The starting design is an antibody Fv whose position on its target is uncertain: the modelling does not settle on a reliable arrangement of the two. The target is a peptidase propeptide and YPEB domain-containing protein from Gammaproteobacteria. All structures here, and the direction of every change in binding, are computed predictions that no measurement has confirmed.

Target sequence: MKKLIAISCITGLTLTSASAFADNISTEKTTLLVEQGIIMPLETLEEKALAIKPGQITDRDLEQDDGRYEYELDIRQEDGRKWDITLDASSGEAIKIELDD

Starting design: VH: EVQLQQSGAELVKPGSSVKISCKTSGDTSTPYDINWVKQSHGKSLEWIGNILPFSGVARYNQKFKGKATLTVDKSSSTAYIQLNSLTSEDSAVYYCARAAWVPTGGGGWGFDYWGQGTTLTVSS VL: DIVMTQSPASLSASVGDTVTITCRASEFISIHLTWYQQKQGGSPQLLVYAASNLADAVPSRFSGSGSGTQFSLKINRLQPEDFGTYYCQHYNFLKSAFGGGTKLEIK

Structure prediction before any mutation:
């Protein structure tokens, strides 16, 4: 009885550590990252993306990938074309600019 | 190099409005915004607000809401401040400045380029 | 909202002196403090950003330090061209405040 419980606790700790990694960044963490100067304000990143591809931002997502913060934007142009733009959230540099047919 | 060129000095009567321009030229590859700063004679600098040069989204110091209106003409890379209902307390030098994001050292803002200033005199 | 308290308001010093100017924020601002120099008749010029990084072409006799709420600008071996007014500023895109300034005069 007691030995099985101890083994389950060790297994549970390992699983908990593995499940703590997530791609999505909460609003609260985003605010902290901007205040600490780790990333740019999201409005400034959106300004950059709209300068690259004018249109309507239809989706936006801040993610962490391999120790880097990335701001992903979908922009729909008046002609119906949709662009996927990914910016480095710390530098504002475009990582990806793709037409999404 | 970046340059900010402001419109010339203004002498105006109380109750009128004035519009001051700030044209940005040079390298704009770094994300930036345009800021407006007031300096009354013998006094410190006061931040009025900022504006994003492409989208035209503006933010204001609460003290200047209703007094100042920020706009941009992105086709000419020109930002504007309009000051309304002028009184002698509005007499000052008005600067535009670029706030650029510098990613080195963990990231941070700096007003790295300033216009030459526009002197506004409100006199009866 | 945020208040930047800069001291001293004025300072007299000789060429060759070392001086220190301080700036205190009324709330935590991490490293988001900037220093400017304004010479008489001119616009402010960037000296230090993010508390301790020298702007381009700024002499190494200038140094910034601090974080949180307490910040300093140090000028070693003052030169004739260093006399003028110095301002600290907090800016985070959403809001800003300047310190009251420190006028550095030749003794």
């Amino acid at each position: 009885m007691k030995k099985l419980i101890a083994i389950s606790c060790i297994t549970g700790l390992t699983l908990t550590s593995a499940s703590a990694f997530a791609d999505n960044i909460s609003t609260e963490k985003t605010t902290l990252l901007v205040e600490q100067g780790i990333i740019m304000p999201l409005e400034t990143l959106e300004e950059k993306a709209l300068a690259i591809k004018p249109g309507q931002i239809t989706d936006r997502d801040l993610e962490q990938d391999d120790g880097r913060y990335e701001y992903e934007l979908d922009i729909r142009q008046e002609d119906g074309r949709k662009w996927d733009i990914t910016l480095d959230a710390s530098s504002g540099e475009a990582i990806k600019i793709e037409l999404d047919d | 190099e970046v340059q900010l060129q402001q419109s010339g000095a203004e002498l105006v009567k109380p109750g009128s409005s004035v519009k001051i321009s700030c044209k940005t030229s040079g390298d704009t590859s770094t994300p930036y915004d345009i800021n407006w700063v007031k300096q009354s004679h013998g006094k410190s600098l006061e931040w009025i607000g900022n504006i994003l040069p492409f989208s035209g989204v503006a933010r204001y110091n609460q003290k200047f809401k209703g007094k100042a209106t920020l706009t941009v003409d992105k086709s000419s890379s020109t930002a504007y401040i309009q000051l309304n209902s002028l009184t002698s307390e509005d007499s000052a030098v008005y600067y535009c400045a670029r706030a650029a994001w510098v990613p080195t050292g963990g990231g941070g803002w700096g007003f790295d380029y300033w216009g030459q200033g526009t002197t506004l005199t409100v006199s009866s | 909202d945020i208040v930047m308290t800069q001291s001293p308001a004025s300072l007299s010093a000789s060429v060759g002196d070392t001086v220190t100017i301080t700036c205190r924020a009324s709330e935590f601002i991490s490293i988001h403090l900037t220093w400017y120099q304004q010479k008489q008749g001119g616009s402010p010029q960037l000296l230090v950003y993010a508390a301790s990084n020298l702007a381009d072409a700024v002499p190494s006799r200038f140094s910034g330090s601090g974080s949180g709420t307490q910040f300093s600008l140090k000028i070693n071996r003052l030169q004739p061209e260093d006399f003028g007014t110095y301002y600290c500023q907090h800016y985070n895109f959403l809001k800003s405040a300047f310190g009251g300034g420190t006028k550095l005069e030749i003794k």

Numbering runs sequentially along each chain, without an antibody numbering scheme. Residues labelled heavy or light belong to the binder.

## Heavy Leu52Ala

This substitution shortens a CDR-H2 leucine whose contacts in the starting design are unknown. The variant ranks worse, so the starting design remains the baseline. Losing hydrophobic surface may be the cause, but there is no dependable structure to show it.

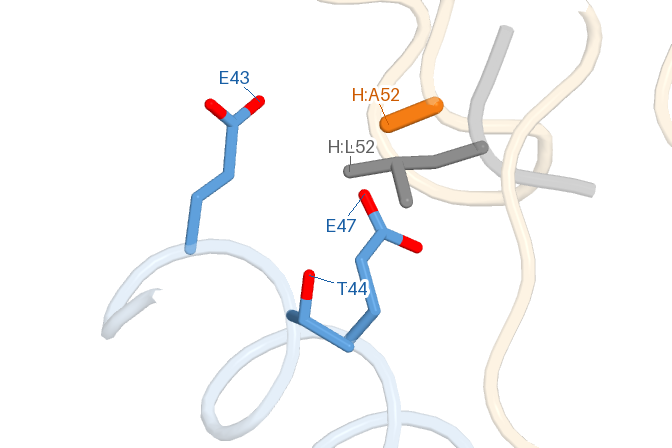
Heavy Leu52Ala, with the old side chain gray, the new one orange, and target Glu43, Thr44 and Glu47 blue. Each close-up shows one of several predicted models, with close polar atoms joined by dashes; only those that persist from model to model count as bonds in the text.

## Heavy Phe54Arg

In the same loop, an aromatic ring with no assignable partners gives way to a flexible, positively charged side chain. The predicted effect is negative. The position may prefer a ring, although the complex remains too uncertain to explain why.

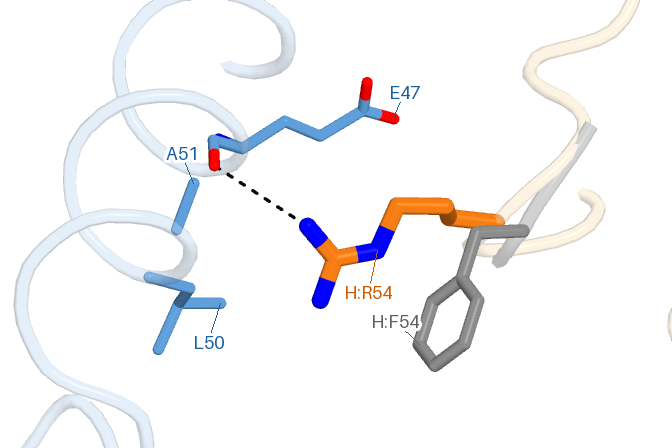
Heavy Phe54Arg beside target Glu47, Leu50 and Ala51, with the old binder laid onto the new pose.

## Heavy Pro31Ala/heavy Phe54Arg/light Phe93Tyr

The arginine now comes with substitutions in CDR-H1 and CDR-L3, where the original contacts are equally unknown. This combination ranks worse than the baseline. It has no reliable placement, and the contributions of the three changes cannot be separated.

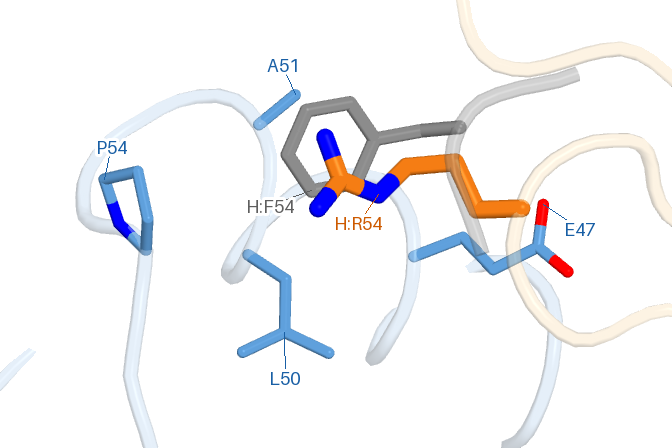
Heavy Phe54Arg in the triple variant, with target Glu47, Leu50, Ala51 and Pro54.

## Heavy Gly106Gln

A CDR-H3 glycine, not yet placed against the target, acquires a polar side chain. The variant ranks better and becomes the baseline.

The complex now has a well-defined arrangement, in which heavy Gln106 hydrogen-bonds to the backbone of target Gln36 at the end of a helix. An amide suits exposed backbone groups, and replacing glycine may also restrain the loop. Either effect could help seat the antibody.

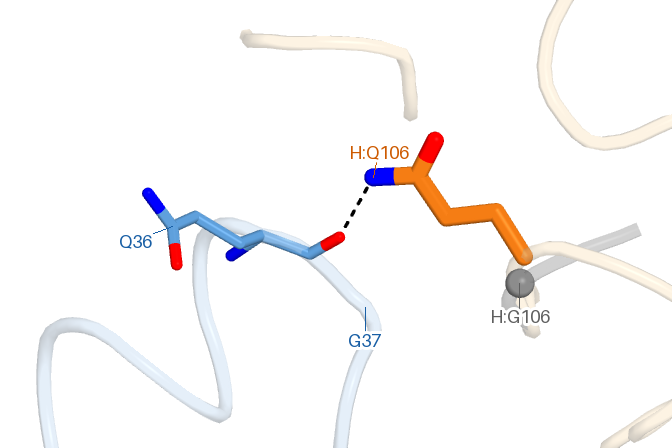
Heavy Gly106Gln with target Gln36 and Gly37.

## Heavy Phe54Lys

In this baseline, heavy Phe54 lies against target Glu47, Leu50, Ala51 and Pro54, and its backbone hydrogen-bonds to Glu47. With lysine in its place, the design ranks far worse and loses its defined placement. As with arginine, a flexible charged chain is probably a poor substitute for a flat ring on this largely nonpolar patch.

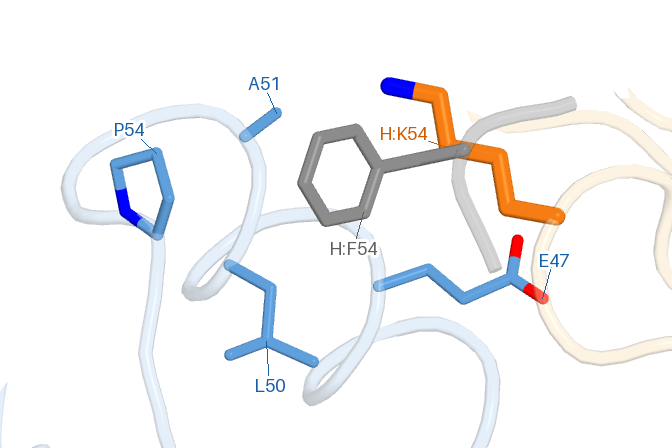
Heavy Phe54Lys with target Glu47, Leu50, Ala51 and Pro54.

## Heavy Trp101Phe

Heavy Trp101 in CDR-H3 rests on target loop residues Gly37, Ile39 and Met40 and hydrogen-bonds to the backbone of target Ser90. Changing it to phenylalanine has a negative predicted effect. The new contacts are uncertain, but the smaller ring lacks the indole NH, so it plausibly gives up both coverage and a hydrogen bond.

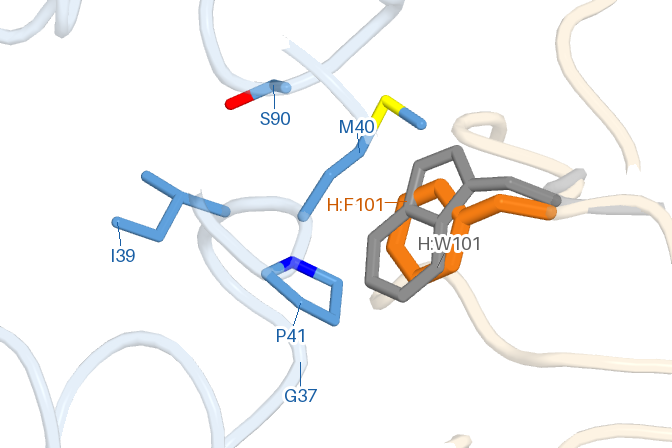
Heavy Trp101Phe laid onto the earlier design's pose, with target Gly37, Ile39, Met40, Pro41 and Ser90.

## Heavy Trp101Met

Methionine offers a flexible hydrophobic chain in place of the same tryptophan, which spans the target loops around Met40 and Ser90. It too ranks worse, with no trustworthy arrangement. Together, the two replacements suggest that hydrophobicity alone is insufficient and that the indole's size or hydrogen-bond donor matters.

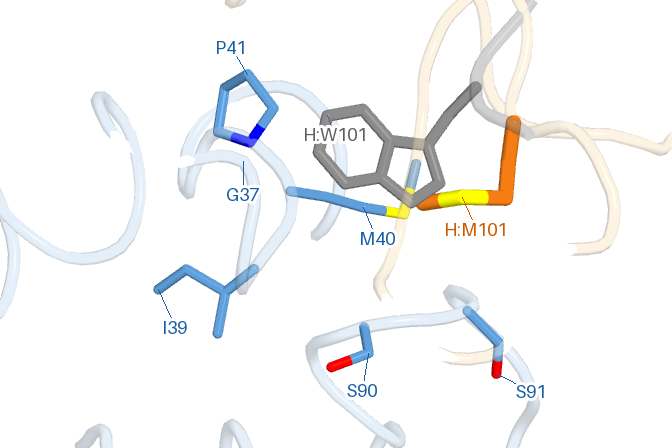
Heavy Trp101Met with target Gly37, Ile39, Met40, Pro41, Ser90 and Ser91.

## Heavy Pro53Tyr

Tyrosine replaces a CDR-H2 proline that only grazes target Glu47. The predicted effect is strongly negative, and the antibody can no longer be placed reliably. So slight a contact does not explain this. Proline may shape the turn that presents its neighbours, or tyrosine may be too bulky.

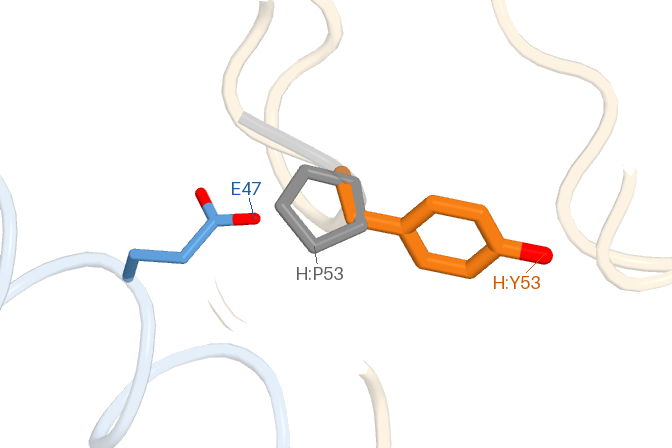
Heavy Pro53Tyr laid onto the earlier design's pose, with target Glu47.

## Heavy Pro31Arg/Phe54Tyr/Gln106Pro

All three heavy loops change at once. In the baseline, heavy Pro31 touches target Met40, heavy Phe54 covers the patch around target Leu50, and heavy Gln106 bonds to the backbone of target Gln36. The variant ranks far worse.

Its contacts cannot be assigned. Proline cannot reproduce glutamine's side-chain hydrogen bonding, and arginine brings charge toward a methionine, but no single substitution can be blamed.

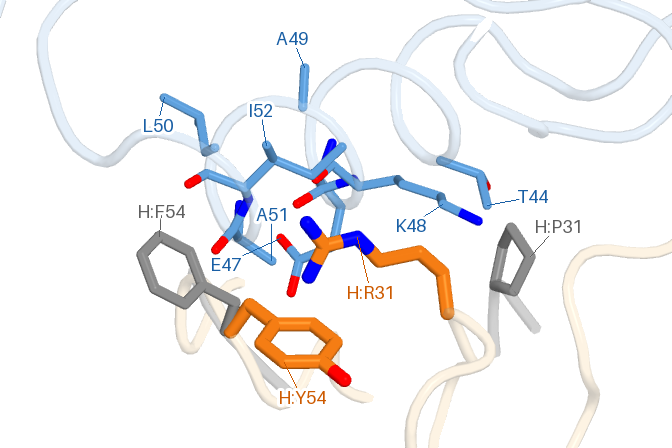
Heavy Phe54Tyr and Pro31Arg laid onto the earlier design's pose, with target residues including Thr44, Glu47, Lys48, Leu50 and Ala51.

## Heavy Pro31Met

Here the CDR-H1 proline against target Met40 is changed alone. The predicted effect is neutral, and the baseline stands. Methionine keeps that contact and reaches target Thr44 and Lys48, while heavy Phe54 loses touch with target Leu50. The gain and the loss may cancel.

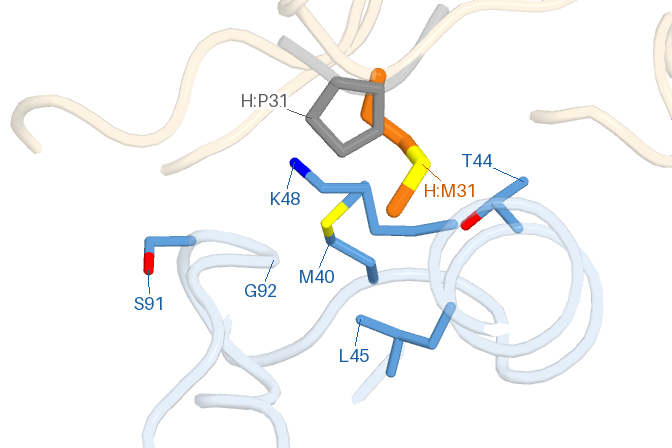
Heavy Pro31Met with target Met40, Thr44, Leu45, Lys48, Ser91 and Gly92.

## Heavy Pro31Ile/heavy Phe54Tyr/light Ser30Tyr

These substitutions affect the proline on target Met40, the phenylalanine on the target's Leu50 patch, and a CDR-L1 serine that hydrogen-bonds to the backbone of target Glu35. The variant ranks far better, and all three join heavy Gln106 in the baseline.

Heavy Ile31 contacts target Met40, Lys48 and Gly92. Heavy Tyr54 retains the backbone bond to target Glu47 and the packing against Glu47, Leu50 and Ala51, though not Pro54. Light Tyr30 hydrogen-bonds to target Glu35 and lies along both Glu35 and Gln36. Broader coverage at separate parts of the site is a likely explanation, but the credit belongs to the set. Since heavy Tyr54 also appears in a variant that ranks far worse, its own contribution is unclear.

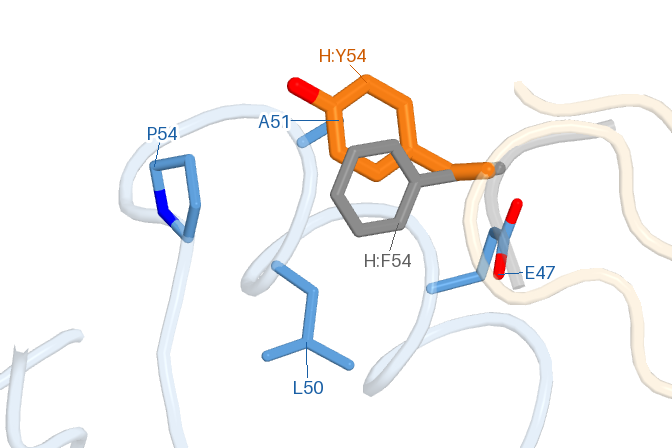
Heavy Phe54Tyr with target Glu47, Leu50, Ala51 and Pro54.

## Light Leu94Tyr

Light Leu94 in CDR-L3 makes no consistent contact with the target. The predicted effect of tyrosine here is positive, and it is carried forward.

The ring meets target Pro41 and Glu43, and the residue hydrogen-bonds to Glu43. Aromatic rings fit well against proline, and a hydroxyl suits a carboxylate. These additions apparently outweigh the loss of heavy Leu52's contact with target Glu43.

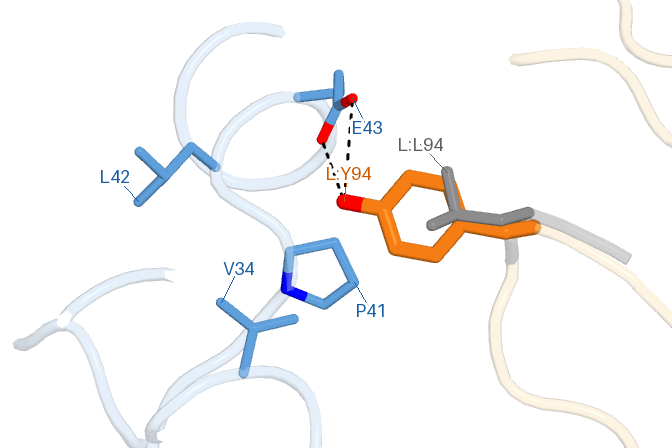
Light Leu94Tyr with target Val34, Pro41, Leu42 and Glu43.

## Heavy Leu52Asp

Heavy Leu52, which now leans on target Glu47, becomes aspartate. The design ranks far worse and its placement turns uncertain. Repulsion between neighbouring carboxylates is a reasonable inference, and the earlier alanine result suggests that leucine's nonpolar bulk also counts.

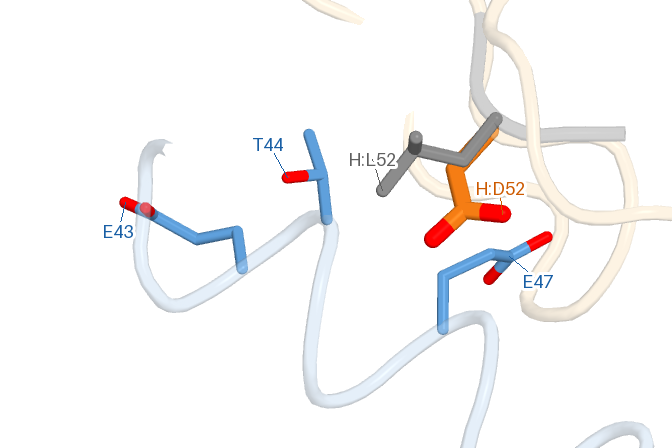
Heavy Leu52Asp laid onto the earlier design's pose, with target Glu43, Thr44 and Glu47.

## Light Asn92Leu

Leucine replaces a CDR-L3 asparagine that makes only glancing contact with target Pro41. A large negative effect is predicted. The leucine reaches target Glu35, but light Tyr94 loses its packing against target Pro41 and Glu43, along with its hydrogen bond. The asparagine may support the loop conformation that presents that tyrosine.

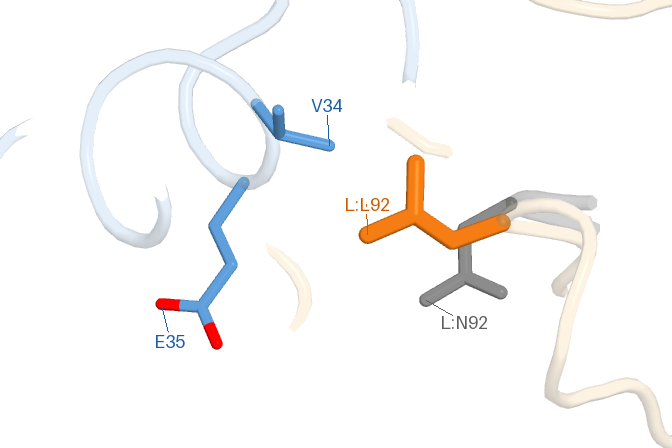
Light Asn92Leu with target Val34 and Glu35.

## Heavy Thr104Gly/heavy Gly105Pro/light Phe93Tyr

The two CDR-H3 residues have no persistent target partners, whereas light Phe93 sits against target Pro41, Glu43 and Thr44. The variant ranks about level with the baseline and is not kept.

Heavy Gly104 still has no regular partner, heavy Pro105 just brushes target Ile38, and light Tyr93 keeps the phenylalanine's contacts. A nearly unchanged interface fits the result, although opposing effects could be hidden.

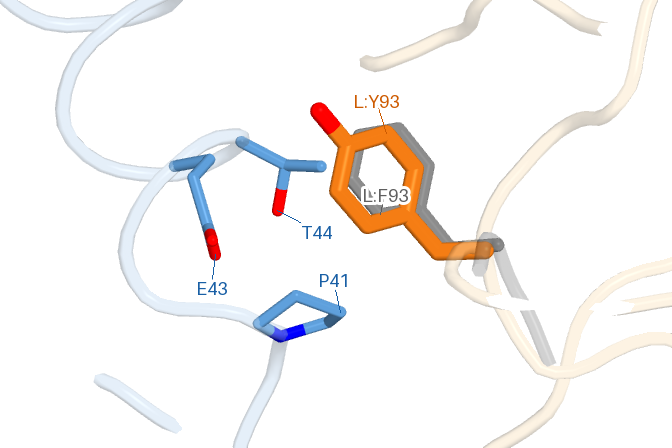
Light Phe93Tyr with target Pro41, Glu43 and Thr44.

## The resulting design

The best design overall is the baseline established by light Leu94Tyr. It carries heavy Pro31Ile/Phe54Tyr/Gly106Gln and light Ser30Tyr/Leu94Tyr, ranks far better than the start, and has a confidently predicted interface.

Final design: VH: EVQLQQSGAELVKPGSSVKISCKTSGDTSTIYDINWVKQSHGKSLEWIGNILPYSGVARYNQKFKGKATLTVDKSSSTAYIQLNSLTSEDSAVYYCARAAWVPTGQGGWGFDYWGQGTTLTVSS VL: DIVMTQSPASLSASVGDTVTITCRASEFIYIHLTWYQQKQGGSPQLLVYAASNLADAVPSRFSGSGSGTQFSLKINRLQPEDFGTYYCQHYNFYKSAFGGGTKLEIK

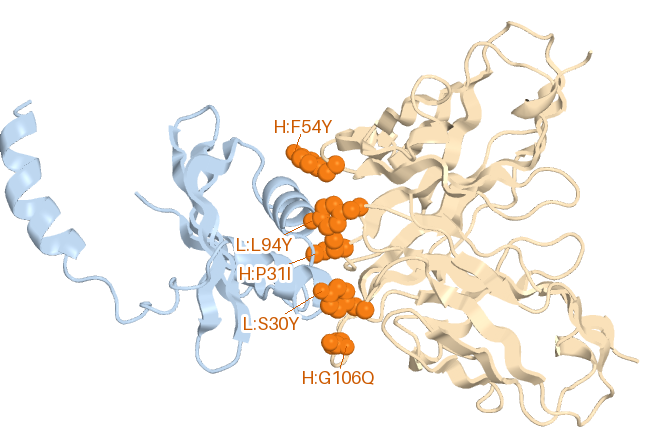
The whole final complex, with the target pale blue, the binder pale orange, and side chains that differ from the start as orange spheres.

## What this target wants

The predictions favor a binder that covers the target loop from Gly37 to Pro41 and the helices on either side. At the loop, they favor tryptophan at heavy 101, which combines broad packing with a bond to the target Ser90 backbone. Heavy Gln106 and Gly107 bond to the backbone at target Gln36 and Gly37, heavy Pro103 meets target Ser91, and heavy Trp109 and light Phe93 supply aromatic surface at target Pro41 and Thr44.

Along the helix bearing target Glu47, the favored residues are a nonpolar leucine at heavy 52 and an aromatic ring at heavy 54, with heavy Ser55 adding hydrogen bonds. Target Glu43 takes a salt bridge from heavy Arg59 and a hydrogen bond from light Tyr94. Hydrophobic heavy Ile31 near target Met40 and light Tyr30 at target Glu35 extend the interface, though they are supported only in combination with heavy Tyr54.

The predictions disfavor positive charge at heavy 54, a small or acidic residue at heavy 52, and smaller hydrophobic replacements for heavy Trp101. They also argue for keeping heavy Pro53 and light Asn92, which make little contact themselves but may hold their neighbours against the target.